# Substitutions in a nanobody designed against an archaeal PadR domain protein

The target was an archaeal transcription regulator PadR N-terminal domain-containing protein.

Target sequence: MATPLKNQHEPNMIENANQVQSQIIRGLRYFIVLNILKTQPIHGYGIITIIRKNFGIYLGPSSVYPLLNDLENWKYLDSTWETQSYHPKRIYKLTSQGQNLLSYLECSFGPMLMGTGTTGTTPPTVKE

Starting nanobody, numbered sequentially along the chain: EVQLVESGGGLVQAGGSLRLSCVASGITISNYYLAWYRQPPGNERDWVATILFGETVYADSVKGRFTVSRDNAKNTLYLQMNSLEPEDTATYYCWDEQYEIWGQGTLVTVSS

Folding the sequences together gives this model.
């Protein structure tokens, strides 16, 4: 029996689009974190909150804290403890090297996001 | 069921040592924000120490005397307390930022 499909049968298309978006955001998590820290120094849970609010995905402490540790070990971030609040917080901020990395990545991703393939800029060279 | 359970409290003489434990159940302790707080009799709960991804920070009143650590294999947070003073008398609580939960507390009494 061939049952006609109603025009209200669309859940798979929306679910697939959300999955594609989620995978892209998870793949860009280092870039997203660098951009958040470009605008303000902030603690790890604040970063988690901003990501959920702005992108509608949850990257929990098990994803975000190791990423922050990597970036700090690579000298792209610094951090300090702020102990004046009731729950002390470790505040992360970009270093000069982190700002340079972010600028390089912005130049790299710009042509990719535009979809034009216009002449890309050469990656920023080491200052000399 | 998600719980944090503190233990290791008791009566100790001034200058002595104790090690407190906080065992998590129903959750996995890992590289998250974990902390110890204490509530002296008749007073508000005060922050004692925090560990986050291997970095530690202490309240000035306990710095150099207390050491926080964690053992992920045992799902346990520790507080090593040395050179105890009567002012350290309090109920000690552990706290987990990710789940925003407290333990039930363990009483430490330091006699002069």

All structures and effects described here were computed, and none was measured.

## Candidate 1: F to V at position 53, E to Y at position 55

Predicted affinity was far lower, so the starting design remained the parent sequence. In the binder's CDR2, F53 had rested against the target's helical Y65, P66 and N69, and E55 against target R90. The candidate could not be placed reliably. Shrinking the ring and removing an acid beside an arginine may each have hurt.

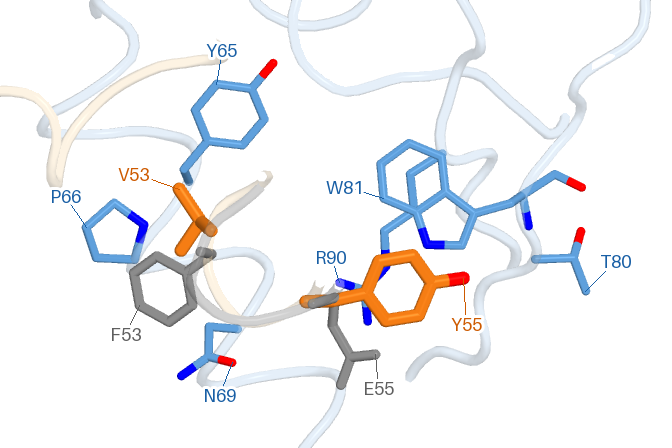
F to V at position 53 and E to Y at position 55, overlaid on the earlier pose, with old side chains gray, new ones orange and target residues, including Y65, P66, N69 and R90, blue. The close-ups each come from a single predicted structure, whose polar contacts are dashed; the text counts only contacts that most of the models share.

## Candidate 2: N to Y at position 31, Y to F at position 32

These CDR1 substitutions were predicted to be helpful and entered the parent sequence. Binder N31 had only grazed target Y65, whereas Y31 lay against target S62 and P66. Binder F32 kept the contact with target P61 but gave up S62, and the backbone of binder R45 gained a hydrogen bond to target Y86. Rings suit proline surfaces, although neither substitution was tested alone.

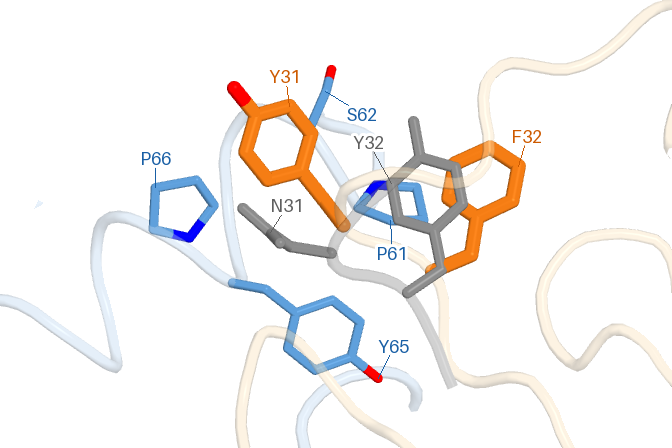
N to Y at position 31 and Y to F at position 32, with target P61, S62 and P66.

## Candidate 3: F to M at position 53, E to D at position 55

Predicted affinity was higher, and both substitutions were carried forward. Binder M53 still covered target Y65 and N69, though not P66 in this model. Where E55 had merely leaned on target R90, D55 formed a salt bridge with it and a hydrogen bond to target W81. The shorter acid probably held its carboxylate in a better place, but methionine may also have contributed.

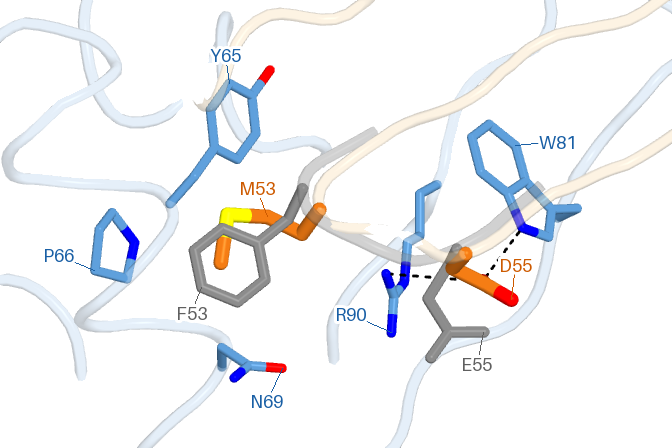
F to M at position 53 and E to D at position 55, with target Y65, N69, W81 and R90.

## Candidate 4: Y to F at position 33, L to F at position 52

This pair was expected to reduce affinity sharply and was dropped. Binder Y33 had touched target W81 and P88 and hydrogen-bonded to the P88 backbone, while binder L52 sat among target Y65, W81 and R90. No dependable pose emerged. Phenylalanine lacks the hydroxyl that presumably made that bond, which offered one explanation.

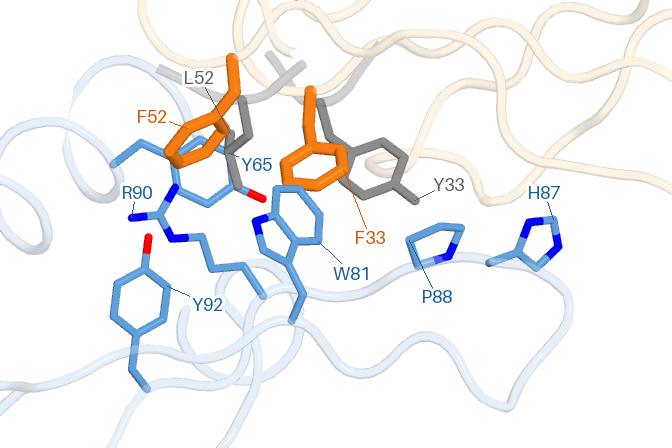
Y to F at position 33 and L to F at position 52, with target Y65, W81, P88 and R90.

## Candidate 5: T to D at position 50, L to Y at position 52

Predicted affinity fell steeply, leaving the parent sequence unchanged. Binder T50 and L52 had both contacted target W81, and the new complex was too uncertain to interpret. A charge pressed against a tryptophan can be costly to desolvate, so D50 was a plausible cause, though this candidate could not separate it from Y52.

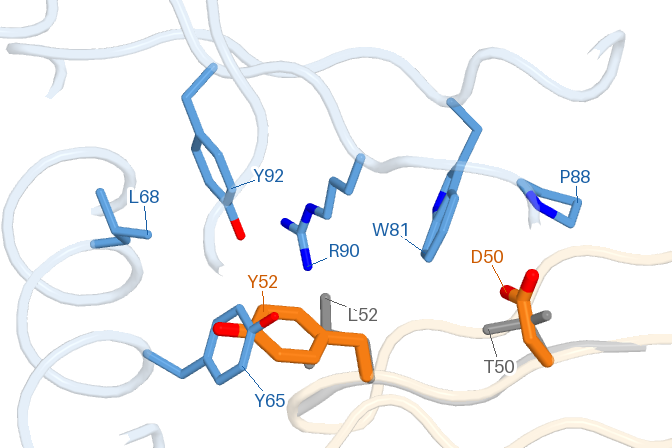
T to D at position 50 and L to Y at position 52, overlaid on the earlier pose, with target Y65, W81 and R90.

## Candidate 6: D to L at position 55, W to Q at position 95

Together these were predicted to be very harmful, and neither was kept. The binding arrangement became uncertain. Leucine could not reproduce binder D55's salt bridge to target R90 or its hydrogen bond to W81. In CDR3, glutamine removed the broad ring that binder W95 had set against target H87.

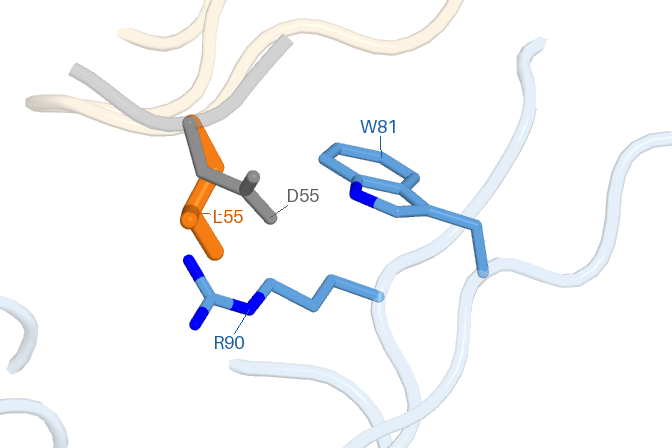
D to L at position 55, overlaid on the earlier pose, with target W81 and R90.

## Candidate 7: L to I at position 52, W to H at position 95

The candidate had much lower predicted affinity and was discarded. It yielded no trustworthy pose. Isoleucine branches nearer the backbone than binder L52 and may have fitted poorly among target Y65, W81 and R90, while histidine offered target H87 less surface than tryptophan had.

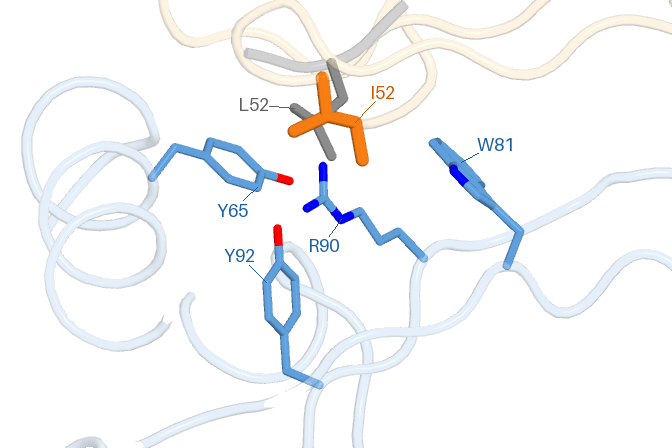
L to I at position 52, with target Y65, W81 and R90.

## Candidate 8: Y to W at position 31, W to S at position 95

A large drop in affinity was predicted, so the parent sequence stood. The new contacts could not be resolved. Binder Y31 only brushed target Y65 in the parent's current model, making the loss of binder W95 from target H87 the likelier cause. Every replacement of W95 had accompanied a large predicted loss, though always alongside another substitution.

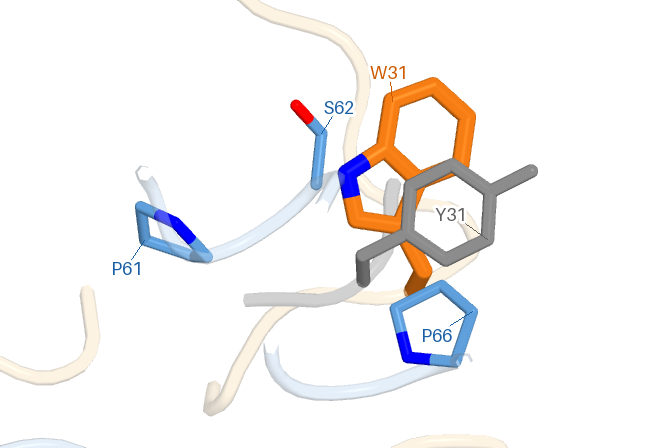
Y to W at position 31, with target P61, S62 and P66.

## Candidate 9: L to P at position 52, D to E at position 55

These substitutions were expected to reduce affinity greatly and were set aside. No convincing complex was modelled. Proline may have distorted CDR2 where binder L52 had met target Y65, W81 and R90. Glutamate restored the longer acid, which had lacked a salt bridge to R90 in the starting design.

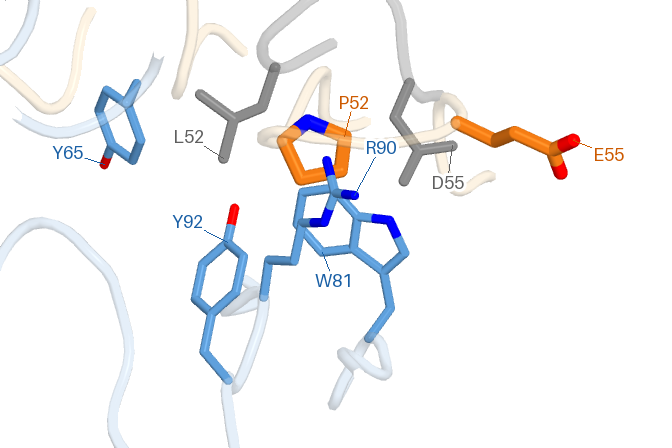
L to P at position 52 and D to E at position 55, overlaid on the earlier pose, with target Y65, W81 and R90.

## Candidate 10: L to V at position 52, D to Q at position 55

Predicted affinity was lower, and the parent sequence was retained. Binder V52 reached target Y65 and W81 but no longer R90. Neutral Q55 touched R90 without D55's salt bridge or its hydrogen bond to W81. Binder Y33 also lost contact with W81. The backbone of binder T56 gained a hydrogen bond to that tryptophan, apparently too little to compensate.

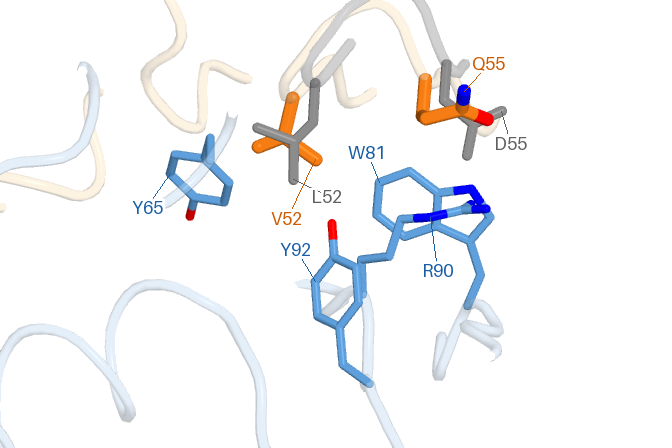
L to V at position 52 and D to Q at position 55, with target Y65, W81 and R90.

## Candidate 11: T to Q at position 56, E to M at position 97

The pair was predicted to be harmful and was not adopted. Binder position 56 only skimmed target W81 with either side chain. In CDR3, M97 preserved the contact with target Y45 but lost E97's hydrogen bond to target Y65, and binder W102 left target H87. These losses suggested that position 97 needed a good hydrogen-bond acceptor as well as bulk.

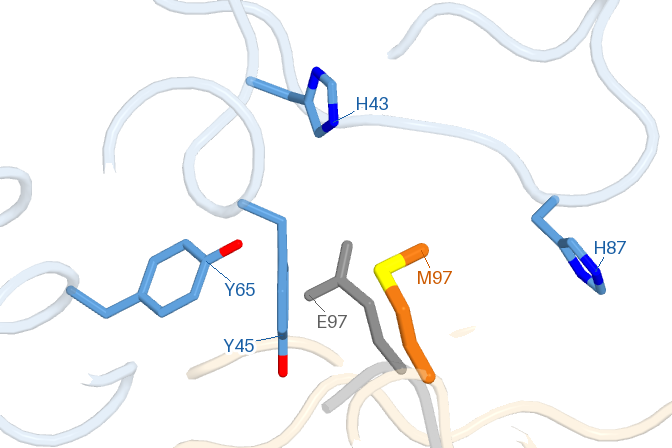
E to M at position 97, with target Y45, Y65 and H87.

## Candidate 12: M to D at position 53, D to E at position 55

Far lower predicted affinity ruled this candidate out. Binder D53 touched target Y65 but lost the contact methionine had made with N69. Binder E55 lay against target R90 with neither the salt bridge nor the hydrogen bond to W81. Charge alone thus seemed insufficient at position 55, where side-chain length also appeared to matter.

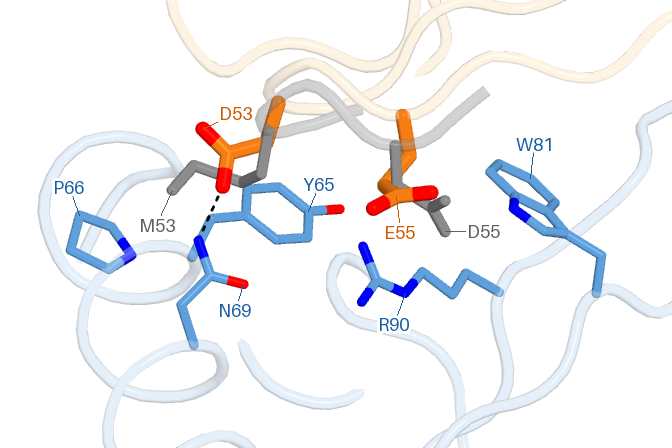
M to D at position 53 and D to E at position 55, with target Y65, N69, W81 and R90.

## Candidate 13: Y to N at position 31, Q to E at position 98

These were predicted to be harmless but no improvement, so the parent sequence stayed. Binder N31 made only glancing contact with target P61 and Y65, much as tyrosine had with Y65. Binder E98 kept glutamine's contact with P61 and added a hydrogen bond to target Y58. Either both effects were small or they cancelled.

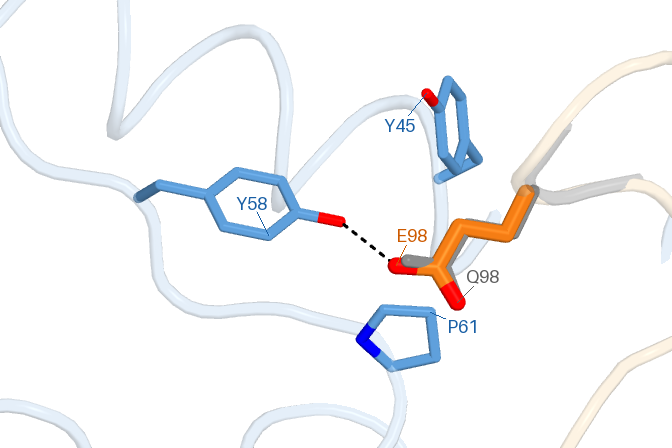
Q to E at position 98, with target Y45, Y58 and P61.

## Candidate 14: Y to S at position 33, E to I at position 97

Affinity was predicted to be much lower, and the candidate was abandoned. Its position on the target was uncertain. Serine was probably too short to replace binder Y33 against target W81 and P88, and isoleucine could not make binder E97's hydrogen bond to target Y65.

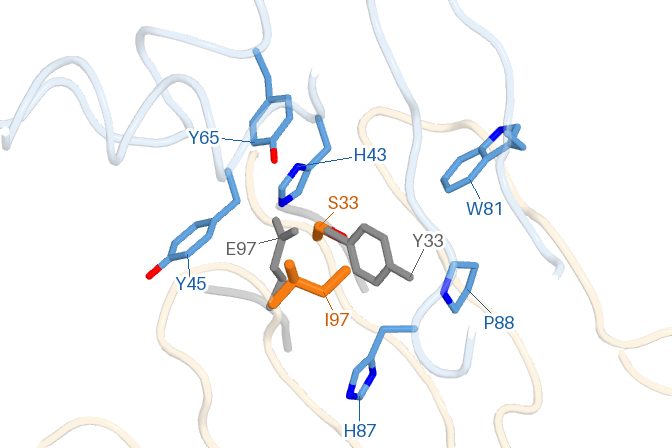
Y to S at position 33 and E to I at position 97, with target Y45, Y65, W81 and P88.

## Candidate 15: Y to M at position 31, Y to N at position 33

This combination was predicted to be severely harmful and was rejected. Binder M31 stayed marginal to target Y65, like tyrosine. Binder N33, however, lost target W81 and the backbone hydrogen bond to P88, which it now scarcely reached. Binder Y37 also lost its packing against target H87, while binder R45 and E97 lost their hydrogen bonds to target Y86 and Y65. Y33 therefore seemed to steady the wider interface.

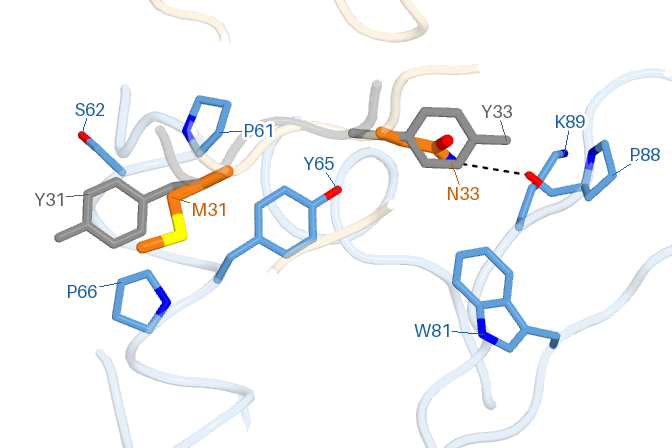
Y to M at position 31 and Y to N at position 33, with target Y65, W81 and P88.

## Candidate 16: Y to L at position 31, Y to I at position 33

The substitutions were expected to reduce affinity and were not kept. Binder L31 had no persistent target contact. Binder I33 met target Y65 instead of W81 and P88, and binder D55 lost its hydrogen bond to W81. Hydrophobic bulk apparently could not replace tyrosine's reach and hydroxyl.

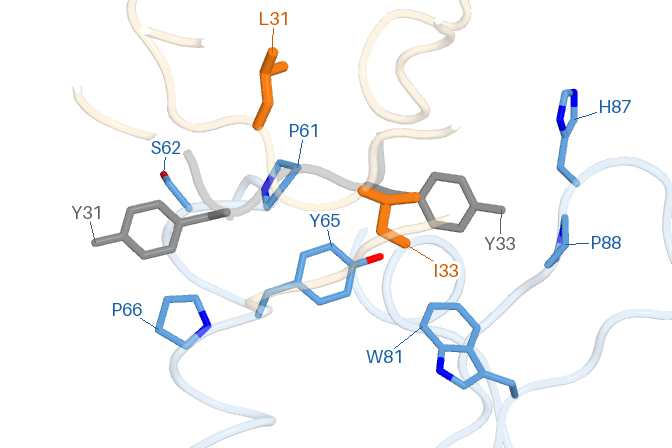
Y to L at position 31 and Y to I at position 33, with target Y65, W81 and P88.

## Candidate 17: Y to R at position 31, F to Y at position 32

Predicted affinity was essentially unchanged, as the parent sequence remained in place. Binder R31 lay along target S62 and P66 instead of grazing Y65, and Y32 contacted target P61 just as phenylalanine had. This end of CDR1 appeared tolerant of different chemistry.

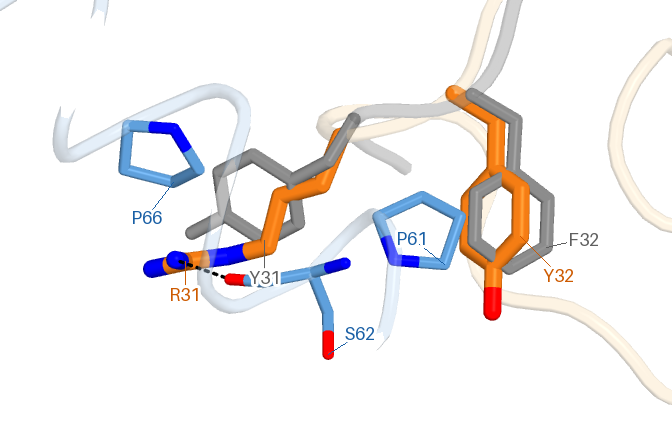
Y to R at position 31 and F to Y at position 32, with target P61, S62 and P66.

## Candidate 18: L to I at position 52, E to D at position 97

A steep loss of affinity was predicted, and neither substitution went forward. The pose was unreliable. Aspartate may have been too short to reach target Y45 and Y65 as binder E97 had. Isoleucine at binder position 52, beside target W81 and R90, was also suspect, having appeared in candidate 7.

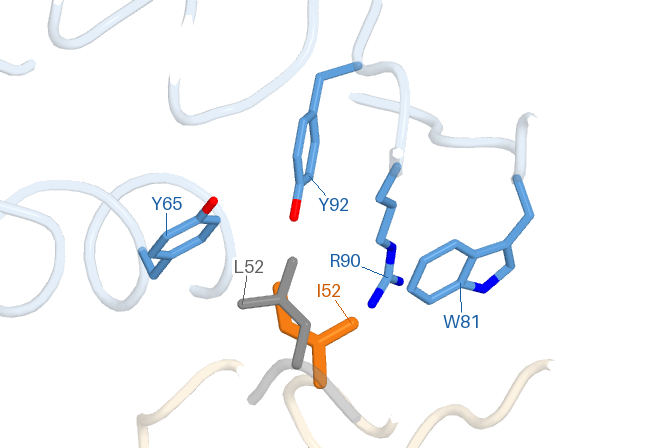
L to I at position 52, with target Y65, W81 and R90.

## Candidate 19: F to M at position 32, L to Y at position 52

This pair was expected to enhance affinity and became the parent sequence. Binder M32 maintained the contact with target P61. Binder Y52 kept leucine's contacts with target Y65, W81 and R90, and extended to target Y92, touching it and forming a hydrogen bond. That added reach was a plausible, though not isolated, source of the gain. It also pointed to D50 as the likelier problem in candidate 5.

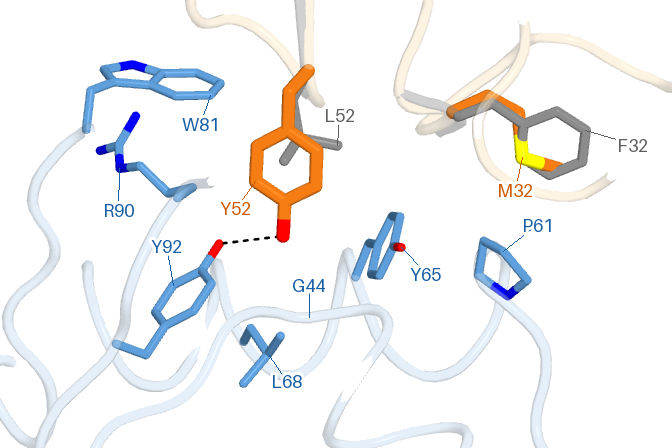
F to M at position 32 and L to Y at position 52, with target P61, Y65, W81, R90 and Y92.

## The resulting design and the target's preferences

Candidate 19 was the best overall, with a confidently modelled interface and far higher predicted affinity than the start. It carried Y31, M32, Y52, M53 and D55.

Final sequence: EVQLVESGGGLVQAGGSLRLSCVASGITISYMYLAWYRQPPGNERDWVATIYMGDTVYADSVKGRFTVSRDNAKNTLYLQMNSLEPEDTATYYCWDEQYEIWGQGTLVTVSS

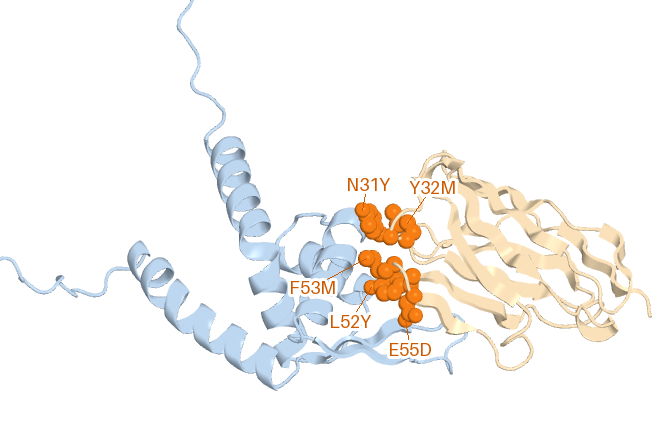
The whole final complex, with the target pale blue, the binder pale orange and side chains that differ from the start as orange spheres.

The predictions favored a binder that surrounded the target's strand residues W81, R90 and Y92. That meant tyrosine at binder position 52 to reach Y92, aspartate at 55 to pair with R90 and W81, and tyrosine at 33 to cover W81 and bond to the P88 backbone.

On the target's helices, they favored glutamate at binder position 97 for Y45 and Y65, and methionine at 53 along Y65, P66 and N69. The target's Y86 to P88 loop was held by binder W95 and the framework residues Y37, R45, W47 and W102, of which only W95 was varied. Binder positions 31, 32 and 98 looked more permissive.

Because substitutions came in pairs, individual blame remained an inference. With that caveat, the predictions favored keeping Y33, W95 and E97, and avoiding an acid at 50, valine or aspartate at 53, valine, isoleucine or proline at 52, and longer or uncharged side chains at 55.